# Mutating a minibinder against an S4 domain protein

The target was an RNA-binding S4 domain-containing protein from Alphaproteobacteria.

Target sequence: MTPQRLDKWLWCARLMKTRSGAARLISDGKVRINGERALKPSRLVHAGDVITTANQGRLAVVRVVDAAERRGPANLAQTLYEDLTPLPPANRPLTPLRSGKRPTKRDRRRLDALRVDWT

Starting binder: SRRERDERILRRYRRMLRRKAEEVLEMLEARGPEVLRRIEEAMRIAESYVKQFLARGIADPKVLNAIMALGIEMFLEEVVRALRQ

The two are predicted to dock like this:
């Protein structure tokens, strides 16, 4: 497998609907390669890499198998990865939250600093 | 044995989840039982993902790191929701 840009790979794999959406998801810190946050859409991915995405409450955990030069139909896109996404616990509430104040950018930055890199 | 290795792996991830939870609770002032339940639920969910992969016989560090990172991100999202109140 020739290494491919993360943004193009996500789009070709149909894990993102658009390439620009994939780039934004990456820049927002919502994508990890092998547990490490990837912030550059041009970051290269290789066969065997494990990619984690968290997009609007949807999670995906996939192992890269191959790359494609263009975005093909869904059945070909599924050949680009092995789907490792875990099942959520049966009793996990999906999204219920009480009404309340939306967190500010400062609140989110403070919480983002609590994220852990493996060492 | 595999069982012993899996138990060591799981203890390591539990310690990390506990440390992260303690950091978040220290940031949060004393809050009602709903916030604490949300944090505990998020920790259970994160740990359950690691358990699922260990039960399937998967101990590849690339996979486990990805699952742990996912669990931590979901945990932080629950904390953000708790801060809205």
């Amino acid at each position: 497998m020739t290494p491919q840009r993360l943004d193009k790979w996500l789009w070709c794999a149909r894990l993102m609907k658009t390439r620009s959406g994939a780039a934004r998801l990456i820049s927002d810190g919502k994508v990890r390669i092998n547990g490490e946050r990837a912030l550059k859409p041009s970051r290269l991915v290789h066969a065997g890499d494990v990619i984690t995405t968290a997009n609007q409450g949807r999670l995906a955990v996939v192992r890269v198998v191959d790359a494609a030069e263009r975005r093909g139909p869904a059945n070909l896109a599924q050949t680009l990865y092995e789907d490792l996404t875990p099942l959520p616990p049966a009793n996990r509430p999906l999204t219920p939250l009480r009404s309340g104040k939306r967190p500010t950018k400062r609140d989110r930055r403070r919480l983002d600093a609590l994220r852990v890199d493996w060492t | 044995s595999r069982r012993e290795r899996d138990e060591r792996i799981l203890r390591r991830y539990r310690r990390m989840l506990r440390r992260k939870a303690e950091e978040v609770l220290e940031m949060l002032e004393a809050r009602g039982p709903e916030v604490l339940r949300r944090i505990e639920e998020a920790m259970r969910i994160a740990e359950s993902y690691v358990k699922q992969f260990l039960a399937r016989g998967i101990a590849d560090p690339k996979v486990l790191n990805a699952i742990m990172a996912l669990g931590i991100e979901m945990f932080l999202e629950e904390v953000v929701r708790a801060l809205r109140q």

All structures were computer models, and their binding outcomes were predicted rather than measured.

## 1. N65→Y + M74→Y

N65→Y + M74→Y, both in binder helix 3, ranked worse than the start. N65 had only grazed target N34 and G35, whereas Y65 lay against both and reached W118. However, Y74 gave up methionine's contact with target L59, and the binder shifted. Either mutation could have been responsible, and the start remained the working design.

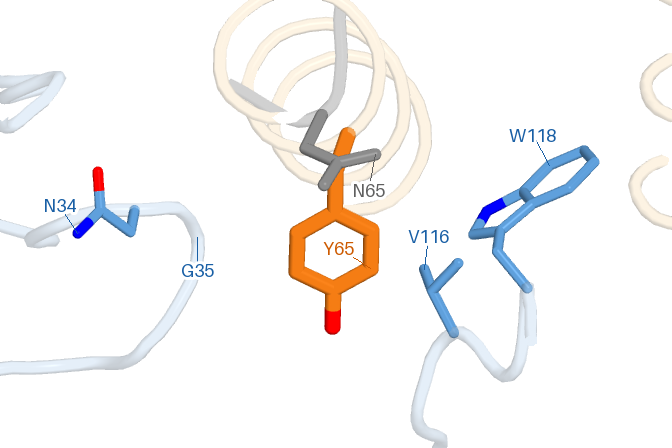
N65→Y is shown with the old side chain in gray, the new one in orange, and target N34, G35 and W118 in blue. Throughout, dashed lines are the polar contacts of just the one model drawn; the text follows the consensus of the predictions, so the two can differ.

## 2. Y49→L

Predicted affinity decreased with Y49→L in helix 2. Tyrosine had rested on target P86 and P89, while leucine touched P86 and A90. The pose moved, and binder I45 and I67 also lost proline contacts. Aromatic rings stack well on proline, so tyrosine may have helped seat the binder.

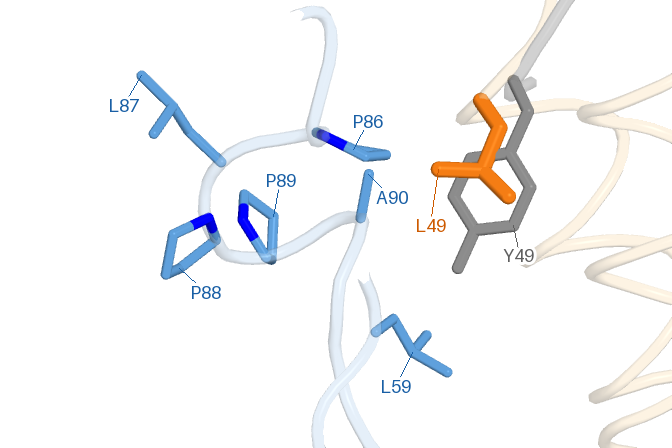
Y49→L is shown beside target P86, P89 and A90.

## 3. K20→I + R81→S

K20→I + R81→S left the prediction about level and was not kept. In helix 1, I20 settled against target L114, which lysine had only brushed. In helix 3, S81 grazed target P96, where arginine had lacked a steady partner. Nearby contacts were both gained and lost, perhaps cancelling out.

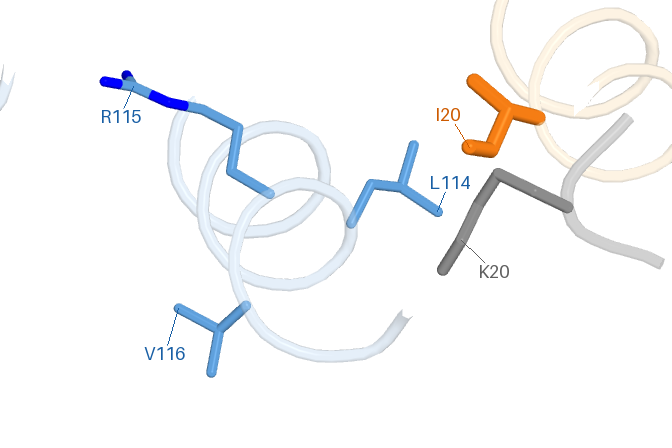
K20→I appears with target L114, R115 and V116.

## 4. Q52→L

The Q52→L variant was predicted to bind more weakly. This helix 2 glutamine had touched target P86 and L87 and hydrogen-bonded to the L87 backbone. Leucine retained only P86. Its side chain cannot form hydrogen bonds, which probably explains the setback.

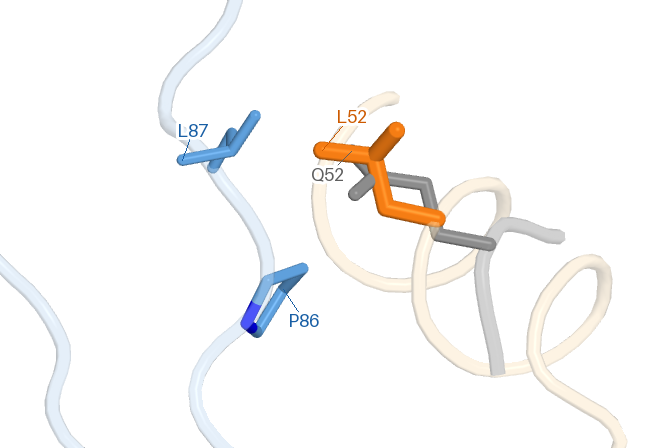
Q52→L is drawn next to target P86 and L87.

## 5. K20→E

K20→E came out behind in the prediction. Lysine's faint contact with target L114 disappeared, and binder L76 lost target R115. Isoleucine had been tolerated here alongside R81→S, so adding a negative charge may have mattered more than removing a positive one. The contacts offered no firm explanation.

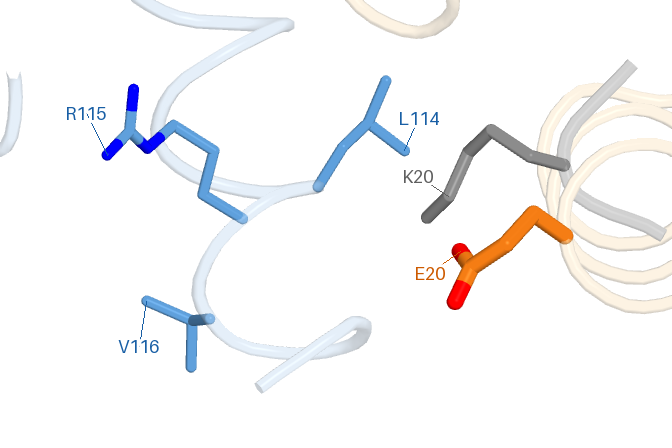
K20→E is shown near target L114, R115 and V116.

## 6. R56→Y

R56→Y in helix 2 made binding less likely, by the model. Arginine had lightly touched target L84, and tyrosine found no lasting partner. So small a contact change did not clearly account for the result.

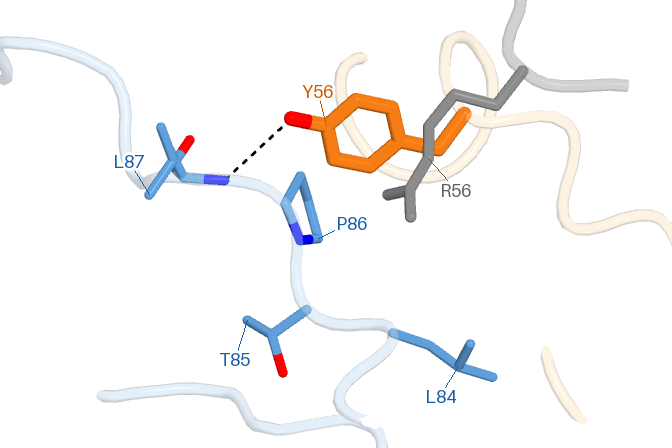
R56→Y appears alongside target L84 through L87.

## 7. M16→Y + K62→F

M16→Y + K62→F ranked far worse than the working design. M16 in helix 1 had leaned on target W118, and K62 in helix 3 on target N34. The variant could not be placed reliably, leaving its new contacts unknown and the two mutations' effects inseparable.

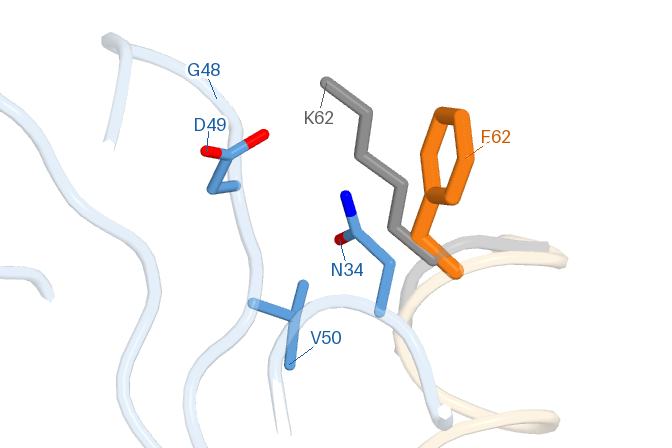
K62→F is drawn with target N34, G48, D49 and V50.

## 8. Y49→W + N65→H

With Y49→W + N65→H, predicted affinity fell. W49 kept target P86, exchanged P89 for L59 and A90, and hydrogen-bonded to the A90 backbone. H65, like the asparagine, only skimmed the target. As with Y49→L, the pose shifted and position 49 left P89, suggesting that tyrosine fitted best, although H65 may have contributed.

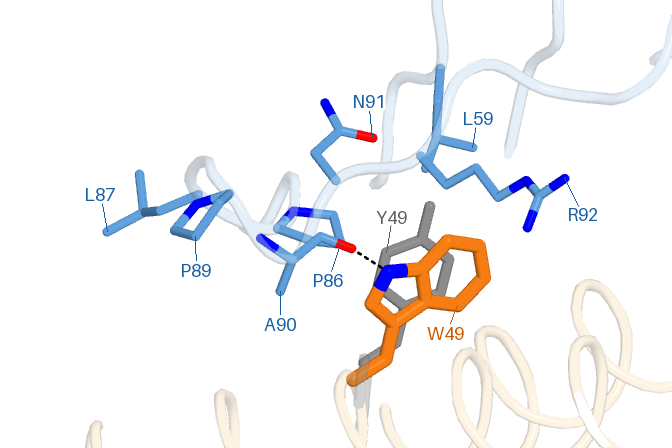
Y49→W is shown among target L59, P86, P89 and A90.

## 9. V63→F

V63→F in helix 3 ranked about the same and was not carried forward. Phenylalanine kept valine's contact with target L84 and added V50. Meanwhile, binder F53 lost target L84 and binder I67 lost target P86, so the larger side chain seemed merely to redistribute the hydrophobic packing.

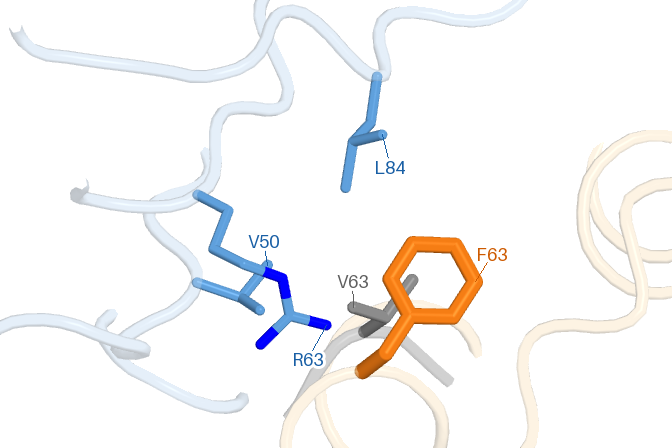
V63→F appears with target V50, R63 and L84.

## 10. Q85→M

Predicted binding was essentially unchanged by Q85→M at the binder's C-terminus. Glutamine had made no stable contact, while methionine reached target P103 and L111. Packing from a potentially mobile chain end may have been worth little. The start was still the working design.

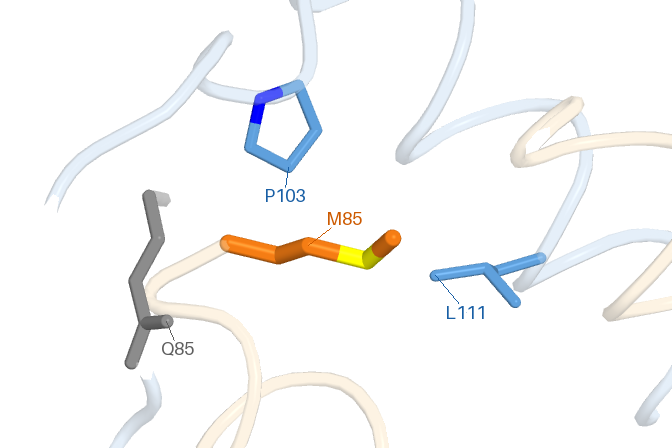
Q85→M is shown by target P103 and L111, with the old binder overlaid on the new pose.

## 11. K62→Q

K62→Q was predicted to weaken binding. Glutamine touched target N34 just as lysine had, but binder I67, A69 and M74 lost contacts farther along helix 3. With acidic target D49 nearby, the missing positive charge was a plausible cause.

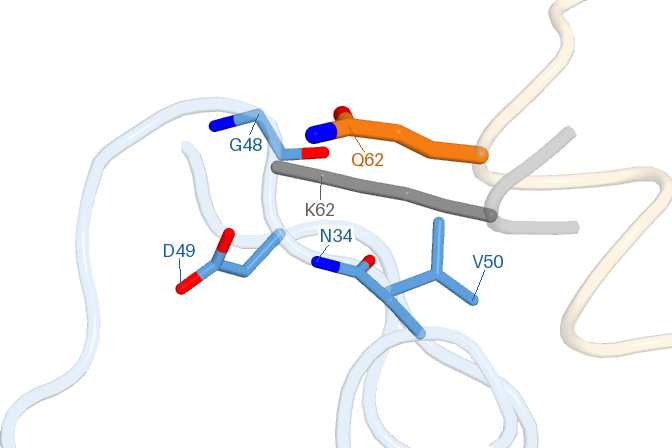
K62→Q is drawn beside target N34, G48, D49 and V50.

## 12. S48→W + N65→W

S48→W + N65→W came out far behind in the prediction. S48 in helix 2 had just reached target P89, and N65 had brushed target N34 and G35. No dependable pose emerged for the variant. There may have been too little room for one or both tryptophans.

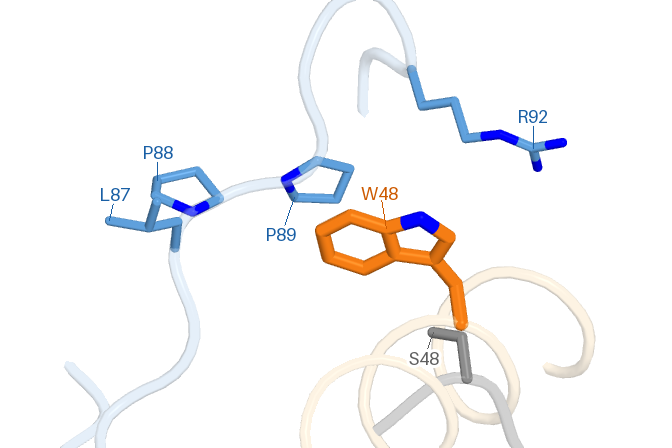
S48→W appears near target L87, P88, P89 and R92.

## 13. K62→R + L76→F

Predicted affinity increased with K62→R + L76→F, and this helix 3 pair entered the working design. R62 kept lysine's contact with target N34, added packing and a hydrogen bond to the backbone of G48, and formed a salt bridge with D49. F76 had no steady contact in this model, whereas leucine had touched target L114 and R115.

Arginine keeps the positive charge while offering more reach and more hydrogen-bond donors. That reading fitted the poorer predictions with uncharged glutamine and phenylalanine at position 62, but neither new mutation was tested alone.

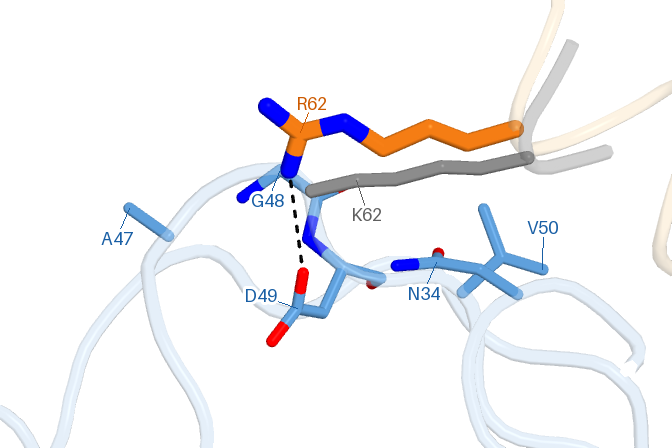
K62→R is shown with target N34, G48 and D49.

## 14. R84→E

Adding R84→E at the end of helix 3 made the design much less likely to bind, by the model. Neither side chain held a steady target contact, but the distant salt bridge between binder D60 and target R63 vanished, and binder R81 left target L94. The charge reversal may have acted indirectly, since local contacts did not explain the drop.

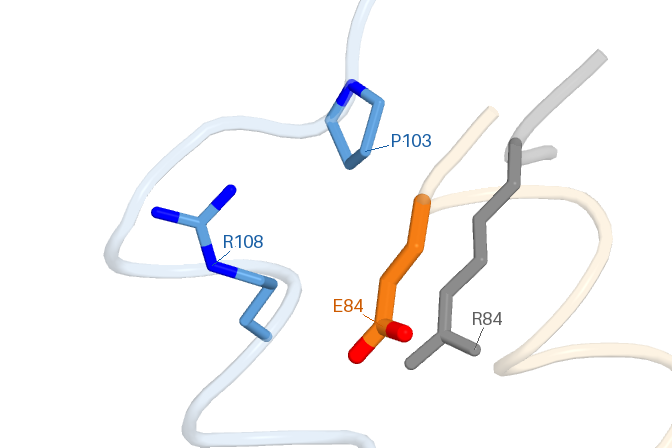
R84→E is drawn near target P103 and R108.

## 15. M74→K

The M74→K variant was predicted to bind more tightly and became the working design. M74 had by then lost its steady contact with target L59, and lysine only grazed that residue. Elsewhere, binder M27 regained target L114 and binder L28 met target D107, while binder E73 lost a salt bridge to target R37. A flexible, charged side chain may have suited a position with so little target contact, though the cause remained unclear.

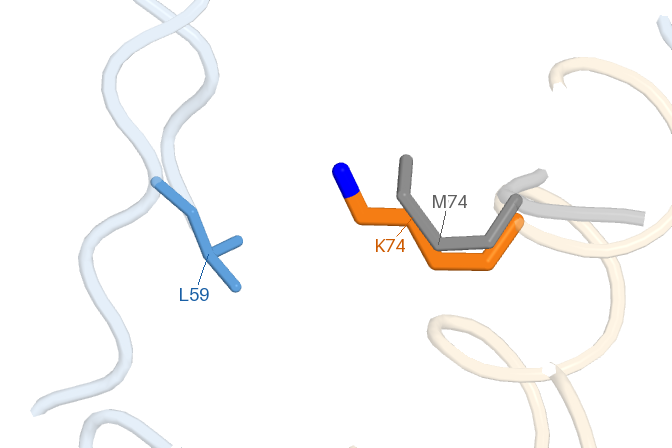
M74→K appears beside target L59.

## 16. M68→L + A69→G

M68→L + A69→G in helix 3 ranked far worse and was dropped. L68 reached target W118, where methionine had lacked a regular partner. A69 had nestled against target G35 and W118, but glycine only skimmed R32 and W118. Glycine removes a packing methyl group and tends to destabilize helices, making it the likelier culprit, although it was not tested separately.

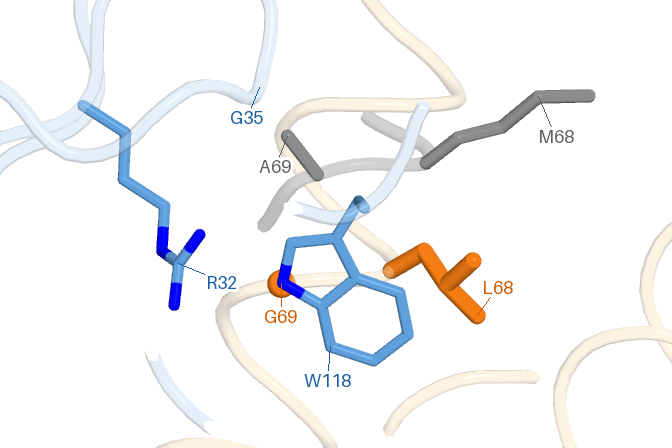
M68→L + A69→G is shown with target R32, G35 and W118.

## The resulting design

The best design carried K62→R + M74→K + L76→F. It ranked far better than the start, and its interface was modelled with confidence.

Final binder: SRRERDERILRRYRRMLRRKAEEVLEMLEARGPEVLRRIEEAMRIAESYVKQFLARGIADPRVLNAIMALGIEKFFEEVVRALRQ

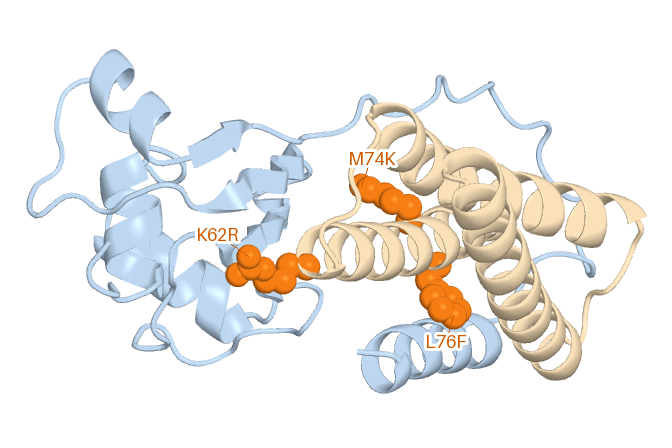
The whole complex is shown with the target in pale blue, the binder in pale orange and the mutated side chains as orange spheres.

## What this target wants from a binder

On binder helix 2, the predictions favored tyrosine at 49 against target P86, P88 and P89, and a hydrogen-bonding glutamine at 52 for the target's L87 backbone. On helix 3, they favored a positive residue at 62 near target G48 and D49, lysine over methionine at 74, and probably alanine at 69 against target G35 and W118. Arginine at 62 did best, in combination with F76, which lay against target L114 and R115 in the final model.

That model also retained salt bridges from binder D60 and E73 to target R63 and R32, respectively, and hydrophobic contacts from binder V24, L28 and V79 to target L111. None of those binder positions was mutated.

The predictions argued against glutamate at binder positions 20 and 84, leucine at 49 and 52, and tyrosine at 56. Glycine at 69 and ring-bearing side chains at 65 also fared poorly, though only paired mutations tested them. Extra hydrophobic contact alone, as at 63 and 85, brought no predicted gain.